# Mutations in a nanobody against an HRDC domain-containing protein

The target was an HRDC domain-containing protein from Pseudomonadota, possibly represented by just one domain. The starting nanobody sat against a largely helical site with small hydrophobic residues, several glutamates and the chain's C-terminus. All structures and binding effects described here were predicted by computation, and none was measured.

Target sequence: MLRAIAAAPPRRKSRLAPSSGGVHDDEDPLFLALRAWRRETATEKGVPAYVILHDVTLREIAARRPATLDELGEISGLGTKKLEAYGEAVLEVVAEG

Starting nanobody: EVQLLESGGGEVQPGGSLRLSCAASGFTSSSNFMHWYRQAPGKQREWVSTIIGRDITIYASSVKGRFTISRDNAKNTLYLQMSSLRAEDTAVYYCAKKTRPPGSSERNDYWGQGTLVTVKP

This is the structural model for those sequences.
């Protein structure tokens, strides 16, 4: 038993490994701001964060930096209902983040 | 219109603390984002921290746990409490406000003149 456990702590895969979230916190202030906005919004609505928007969608928003609802609507993961519910709030984060 | 003025910089020893202030004018929204950036000599300006609205805060990993951003909306003042300072924190620190006219893809970024923080060996 102990020998199977006694191996030196393995090196973790790169910071990009799919373990818990937060591995990418330093890369882009806009992505971090979008996640903070999502967290607050999810808390207000009493739902898990992924119900608001997925991380992959927030990363695309941070990369593309849409300025209008039309541009935001081009991003995968934002259908008509999510655009109506969150579009202006997301655009405000993009404008200020 | 937007005007930003940083203060509170100076020389400190490693492990020391400083509190930076940014007097702000020309906007009044409590939901406004405000930022701290810093620029070391010969390097690109880097993001340090952001406060969103009253108390939603985010930090670069290099300063998380050591720096605290806050604001006093009654005084229109942004703060950065820095502790456990290291030589690598030596930089000119800037507060920043970013805006976008409604319906525009263009952003207007406003910066103060900066305040120098030097962490001496």
């Amino acid at each position: 038993m102990l020998r199977a456990i006694a191996a030196a702590p393995p090196r973790r895969k790169s910071r990009l490994a799919p373990s818990s979230g937060g591995v990418h916190d330093d890369e882009d202030p806009l992505f971090l701001a979008l996640r903070a906005w999502r967290r607050e919004t999810a808390t207000e609505k009493g739902v898990p964060a992924y119900v608001i928007l997925h991380d992959v969608t927030l990363r695309e928003i941070a990369a593309r930096r849409p300025a209008t609802l039309d541009e935001l609507g081009e991003i995968s993961g934002l259908g008509t209902k999510k655009l109506e519910a969150y579009g202006e709030a997301v655009l405000e984060v993009v404008a200020e983040g | 219109e937007v005007q930003l003025l940083e203060s509170g910089g100076g020389e400190v020893q490693p492990g020391g603390s400083l509190r930076l202030s940014c007097a702000a004018s020309g906007f009044t929204s409590s939901s406004n984002f405000m930022h701290w950036y810093r620029q070391a000599p010969g390097k690109q300006r880097e993001w340090v921290s952001t406060i969103i609205g009253r108390d939603i805060t985010i930090y670069a990993s290099s300063v998380k746990g050591r720096f605290t951003i806050s604001r006093d909306n009654a005084k229109n003042t942004l703060y950065l409490q820095m502790s456990s300072l290291r030589a690598e924190d030596t930089a000119v620190y800037y507060c920043a406000k970013k805006t976008r006219p409604p319906g525009s893809s263009e952003r207007n970024d406003y910066w103060g003149q900066g305040t120098l923080v030097t962490v001496k060996p």

Numbering is sequential along each chain, without an antibody scheme, and all mutations were in the nanobody. Initially, its Phe33, His35, Lys97 and Lys98 gathered around target Glu96, while its Trp47, Ile52 and Ile58 covered target Pro29, Leu32 and Ala33. Each variant was built on and compared with the current lead, the best design so far.

## Lys98Phe and Arg100Met

Predicted affinity fell with Lys98Phe and Arg100Met in CDR3. The lysine had hydrogen-bonded to the target backbone at Gly97, and the arginine at Ala67 and Leu91. Neither new side chain could donate such bonds, a possible cause, although the variant could not be placed reliably.

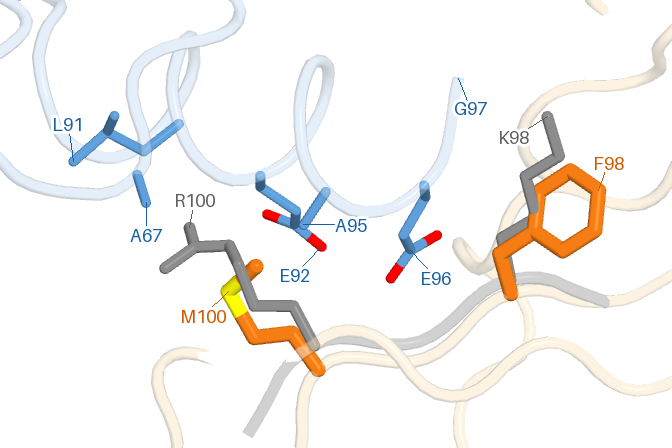
Lys98Phe and Arg100Met are overlaid on the earlier pose near target Ala67 and Gly97, with old side chains gray, new ones orange and target residues blue. Only one of the repeated predictions is pictured each time, with dashes for its possible hydrogen bonds; the discussion ignores those that don't recur across predictions.

## Asn32Tyr and Arg100Tyr

The Asn32Tyr and Arg100Tyr variant was inferior by the score. In CDR1, Asn32 had only grazed target Glu96. Losing the arginine's hydrogen bonds or adding aromatic bulk may have mattered, but the binding geometry was uncertain.

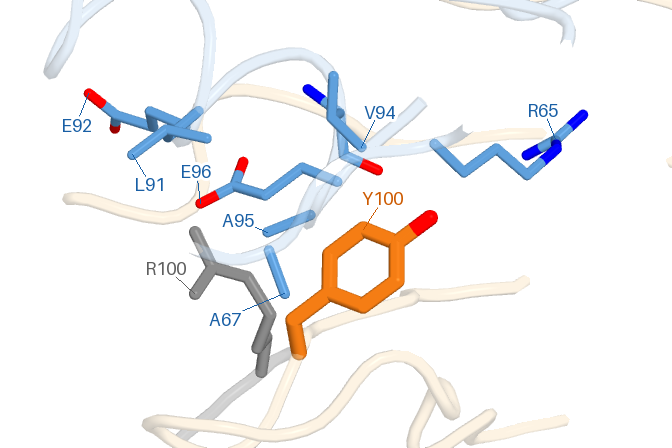
Arg100Tyr is overlaid on the earlier pose near target Ala67, Leu91 and Ala95.

## Phe33Trp

Phe33Trp left predicted affinity about the same and was not kept. The larger CDR1 ring still lay against target Val93 and Glu96 and also reached Ala33 and Gly97. Hydrogen bonds from its backbone to target Glu96 and from binder Lys98 to target Gly97 disappeared, perhaps offsetting the extra packing.

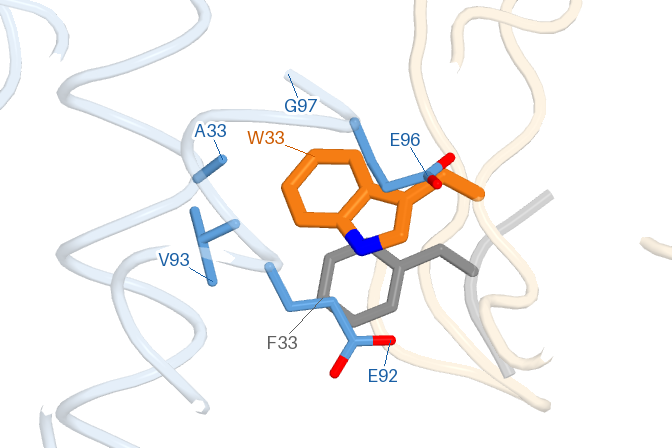
Phe33Trp is shown with target Ala33, Val93, Glu96 and Gly97.

## Arg100Gln and Asp109Ala

Together, Arg100Gln and Asp109Ala were predicted to stabilize the complex greatly, and this variant became the current lead. Gln100 gave up the arginine's hydrogen bonds but stayed against target Ala95. Whereas Asp109 had lacked a steady partner, Ala109 paired backbone to backbone with target Ser14 and touched Leu16.

In the shifted pose, binder Lys98 and Arg107 also engaged target Leu16, and binder Glu106 met target Arg15. A small, uncharged residue may have let CDR3 lie along this target strand, although neither mutation was tested alone.

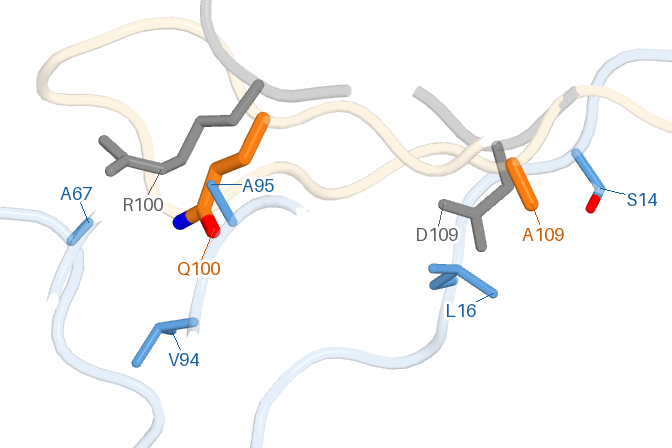
Arg100Gln and Asp109Ala appear near target Ser14, Leu16 and Ala95, with the old binder overlaid on the new pose.

## Lys97Asp and Ala109Gln

With Lys97Asp and Ala109Gln, the nanobody was far less likely to bind, by the model. No dependable pose emerged. Aspartate put a like charge where lysine had formed a salt bridge with target Glu96, and glutamine may have crowded the target strand.

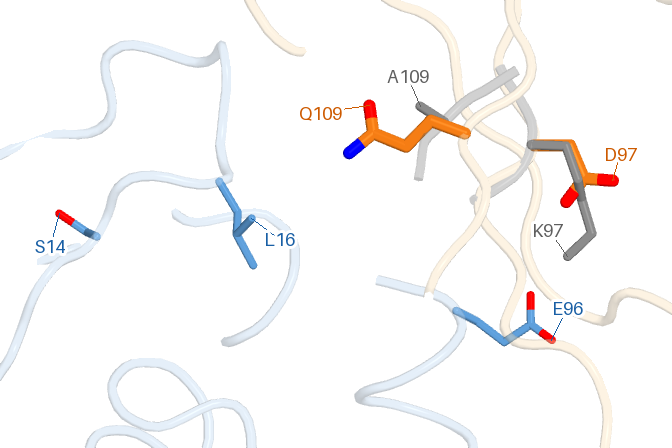
Lys97Asp and Ala109Gln are shown with target Ser14, Leu16 and Glu96.

## His35Asn and Ile56Lys

Predicted affinity fell steeply with His35Asn and Ile56Lys. His35 in CDR1 had hydrogen-bonded to the backbone of target Glu96, and Ile56 in CDR2 had rested on target Glu40. The shorter asparagine might not have reached its partner, but without a trustworthy pose the cause stayed open.

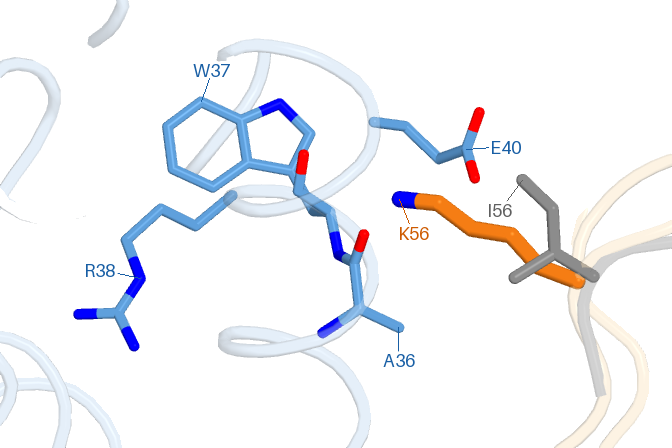
Ile56Lys is overlaid on the earlier pose near target Ala36 and Glu40.

## Lys98Phe and Ala109Asp

Combining Lys98Phe with Ala109Asp was predicted to destabilize the complex. The pose moved, and both residues traded their former partners for target Arg15. Binder positions 107 and 109 lost their backbone pairing with target Leu16 and Ser14, supporting the inference that this pairing mattered.

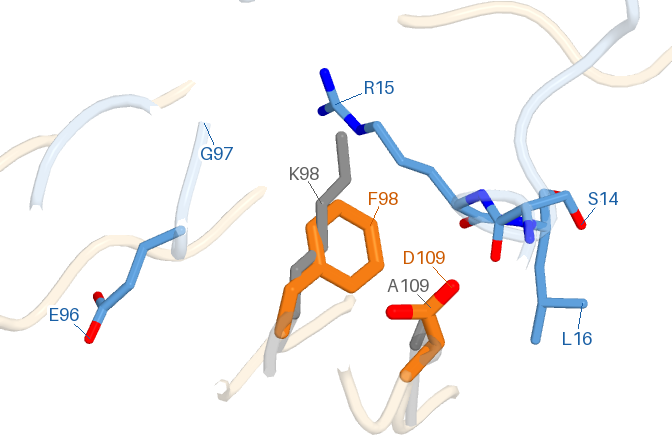
Lys98Phe and Ala109Asp appear near target Ser14, Arg15 and Leu16, with the old binder overlaid on the new pose.

## Gly103Val

Gly103Val was far inferior by the score. This CDR3 glycine had only brushed target Ala67 and Thr68, and the variant had no well-defined pose, so contacts did not explain the result. A beta-branched side chain may have restricted the loop's shape.

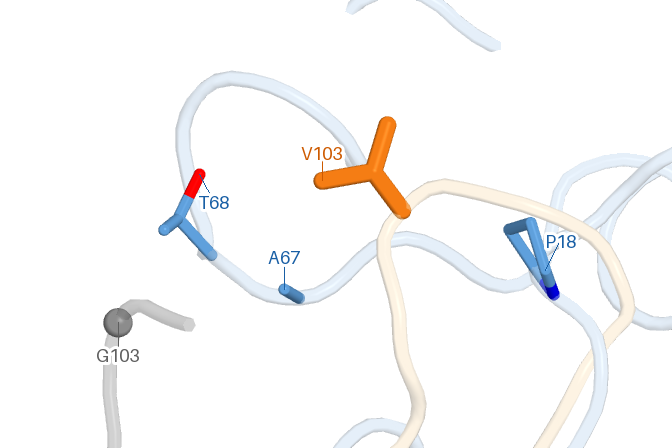
Gly103Val is overlaid on the earlier pose near target Ala67 and Thr68.

## Arg107Met

Arg107Met made binding far less likely, by the model, and left the pose unresolved. Despite lying near the like charge of target Arg65, this CDR3 arginine had hydrogen-bonded to the target backbone at Val94 and Gly97. Methionine's lack of side-chain donors probably removed that anchor.

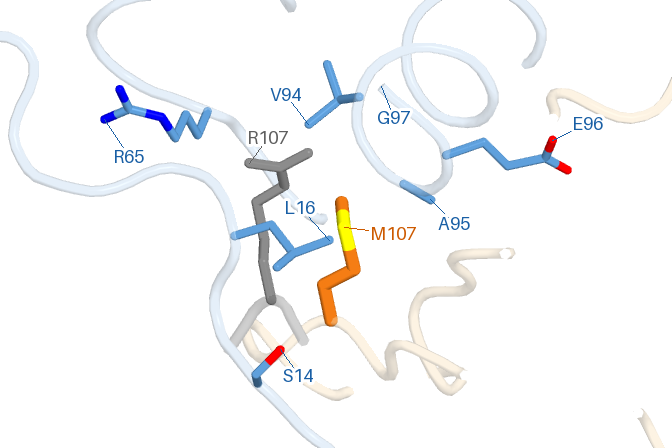
Arg107Met is shown with target Leu16, Arg65, Val94 and Gly97.

## Gly103His and Ser105Lys

The Gly103His and Ser105Lys variant was about level by the score and was not retained. His103 found no steady partner, while position 105 exchanged a glancing contact with target Ala67 for a salt bridge to Glu71. Binder Ser31 also gained a hydrogen bond to target Glu96. Glycine was thus replaceable in this combination, but the added contacts brought no net benefit.

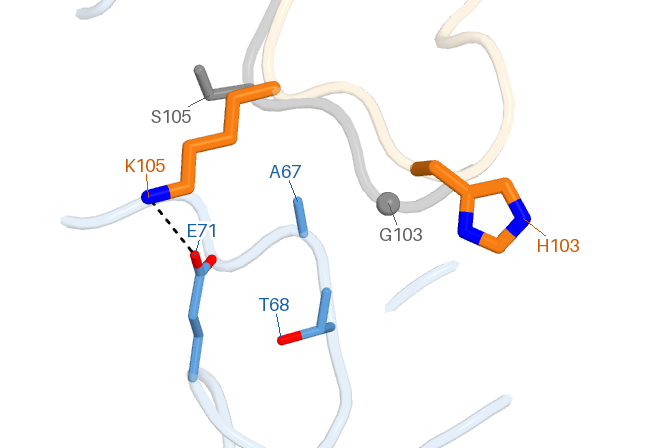
Gly103His and Ser105Lys are shown with target Ala67, Thr68 and Glu71.

## Asn32His and Lys98Phe

Predicted affinity hardly changed with Asn32His and Lys98Phe, so the current lead stood. Position 32 moved its hydrogen bond from target Glu92 to Glu96, while Phe98 kept only faint contacts. As the pose shifted, binder Lys97 lost its salt bridge and Arg107 its pairing with target Leu16. Gains and losses may have cancelled.

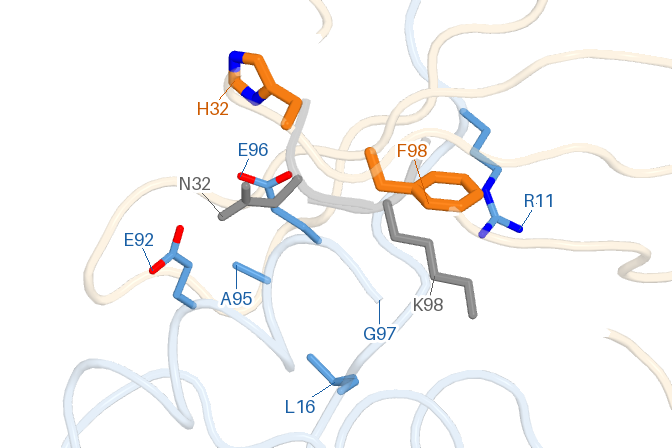
Asn32His and Lys98Phe are shown with target Leu16, Glu92 and Glu96.

## Ile56Phe

Ile56Phe was predicted to destabilize the complex severely. The ring lay against target Glu40 just as isoleucine had, and framework Tyr94 gained contact with target Pro10. These contacts did not account for the decline.

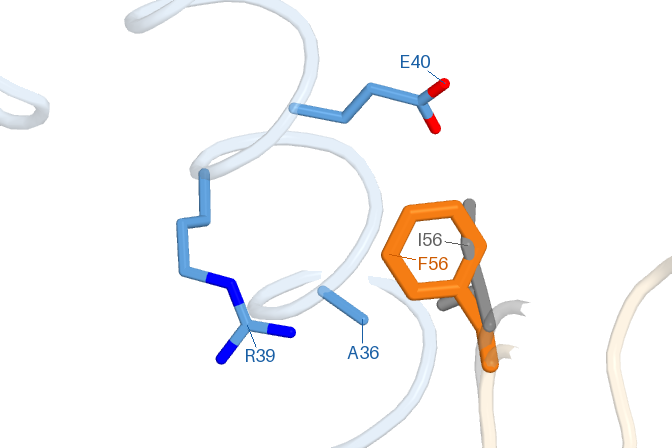
Ile56Phe is shown with target Ala36, Arg39 and Glu40.

## Ile52Leu and Gly53Arg

Predicted affinity rose with Ile52Leu and Gly53Arg in CDR2, and both were carried forward. Leucine sat more loosely on target Ala33, while arginine formed salt bridges with target Glu92 and Glu96 where glycine had lacked a steady contact. Binder Arg54 gained a bridge to target Glu44, and framework Arg45 and Tyr94 met target Pro10, although binder Lys97 lost its bridge. Added positive charge plausibly suited this acidic surface, but the mutations were not separated.

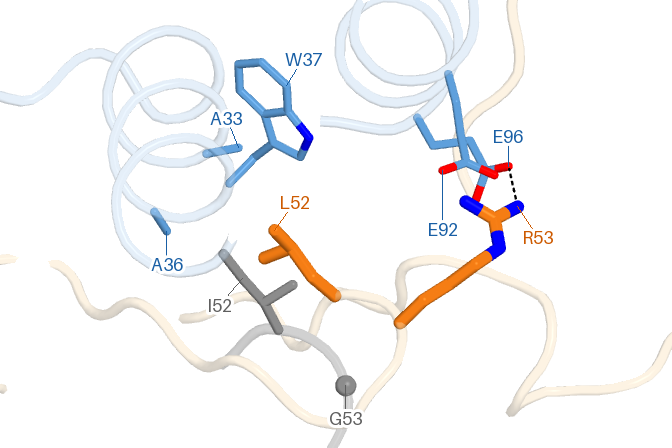
Ile52Leu and Gly53Arg are shown with target Ala33, Glu92 and Glu96.

## Arg107Tyr and Ala109Gln

The variant carrying Arg107Tyr and Ala109Gln was far inferior by the score. In an altered pose, Tyr107 still touched target Leu16, but hydrogen bonds from these positions to target Ser14, Leu16, Val94 and Gly97 were gone. CDR3 appeared to have lost much of its hold on both strand and C-terminus.

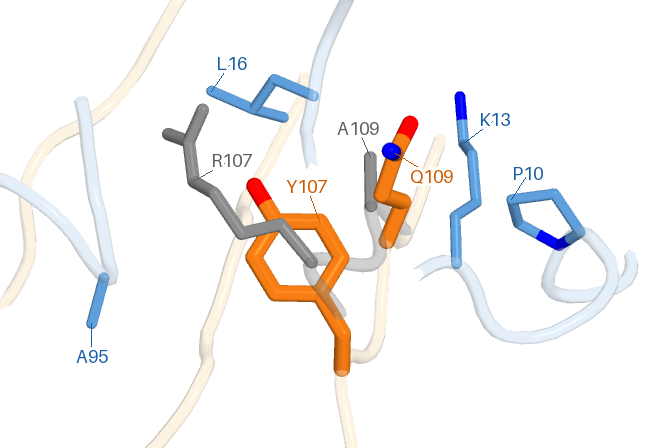
Arg107Tyr and Ala109Gln appear near target Pro10 and Leu16, with the old binder overlaid on the new pose.

## Ile56Asn and Arg107Tyr

By the model, Ile56Asn with Arg107Tyr made binding much less likely. Asn56 replaced packing against target Glu40 with a hydrogen bond. Tyr107 lay against target Arg65 without any of the original arginine's hydrogen bonds, a loss that probably contributed.

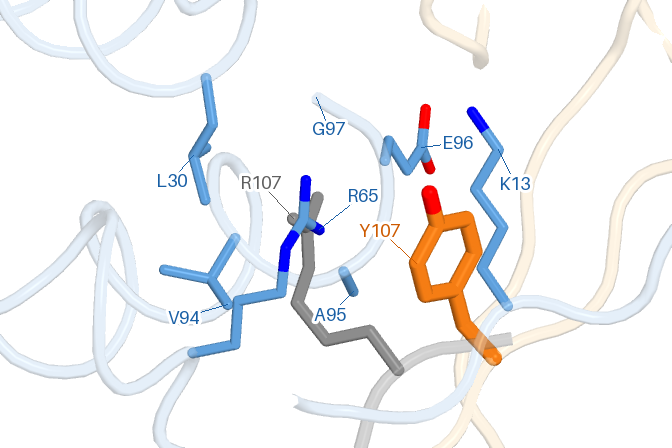
Arg107Tyr is shown with target Arg65, Val94 and Gly97.

## Asn32His

Asn32His alone was superior by the score and gave the new current lead. Asparagine had only skimmed target Glu96, whereas histidine both packed against it and hydrogen-bonded to it, as a polar ring can. Binder Leu52 also settled onto target Ala33. Lys98Phe may have masked this benefit earlier, although CDR2 had since changed too.

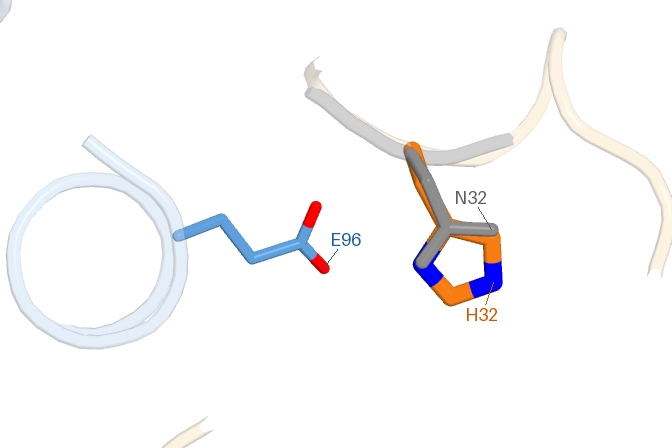
Asn32His is shown with target Glu96.

## Arg107Leu

Predicted affinity fell with Arg107Leu. Leucine rested on target Arg65 without charge repulsion, but the hydrogen bonds to target Leu16, Val94 and Gly97 were lost. New links from binder Arg53 to target Glu96 and binder Gln100 to target Ala95 apparently did not compensate.

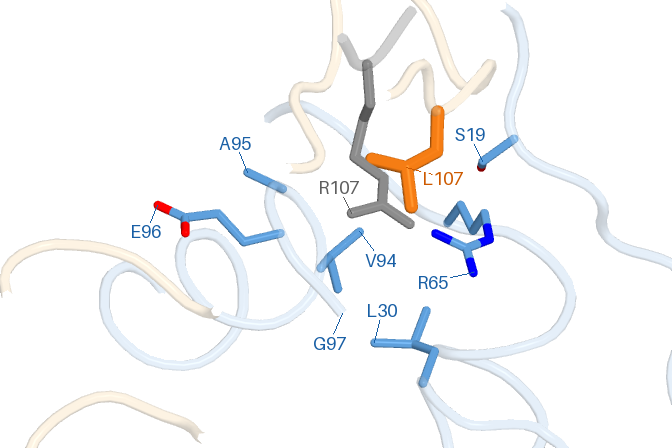
Arg107Leu is shown with target Arg65, Val94 and Gly97.

## The final design and the target's preferences

The best design carried Asn32His, Ile52Leu, Gly53Arg, Arg100Gln and Asp109Ala. It was far superior to the start by the score, and its interface was predicted with confidence.

Final nanobody: EVQLLESGGGEVQPGGSLRLSCAASGFTSSSHFMHWYRQAPGKQREWVSTILRRDITIYASSVKGRFTISRDNAKNTLYLQMSSLRAEDTAVYYCAKKTQPPGSSERNAYWGQGTLVTVKP

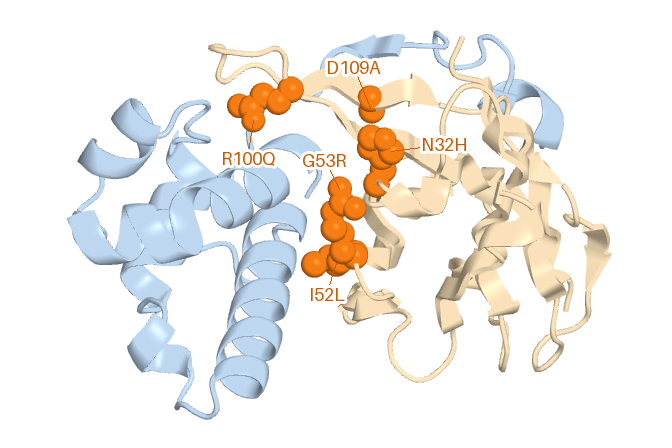
The final complex is shown with the target pale blue, the binder pale orange and side chains that differ from the start as orange spheres.

The predictions favored a binder that held both the target's C-terminus and its strand around Ser14. At the C-terminus, they preferred hydrogen-bond donors: binder His32, His35, Lys98 and especially Arg107, which no tested replacement matched. Along the strand, they favored backbone pairing with a small residue at binder position 109, where alanine arrived together with Gln100. Binder Arg53, introduced with Leu52, joined Arg54 in complementing the target's glutamates, while binder Phe33, Trp47, Leu52 and Ile58 supplied hydrophobic packing.

The predictions disfavored valine at binder position 103 and phenylalanine at 56, where isoleucine remained the best option tried. Paired mutations also argued, less directly, against aspartate at 97, asparagine at 35 and glutamine or aspartate at 109. Overall, they favored preserving hydrogen bonds to the target's backbone over adding hydrophobic bulk.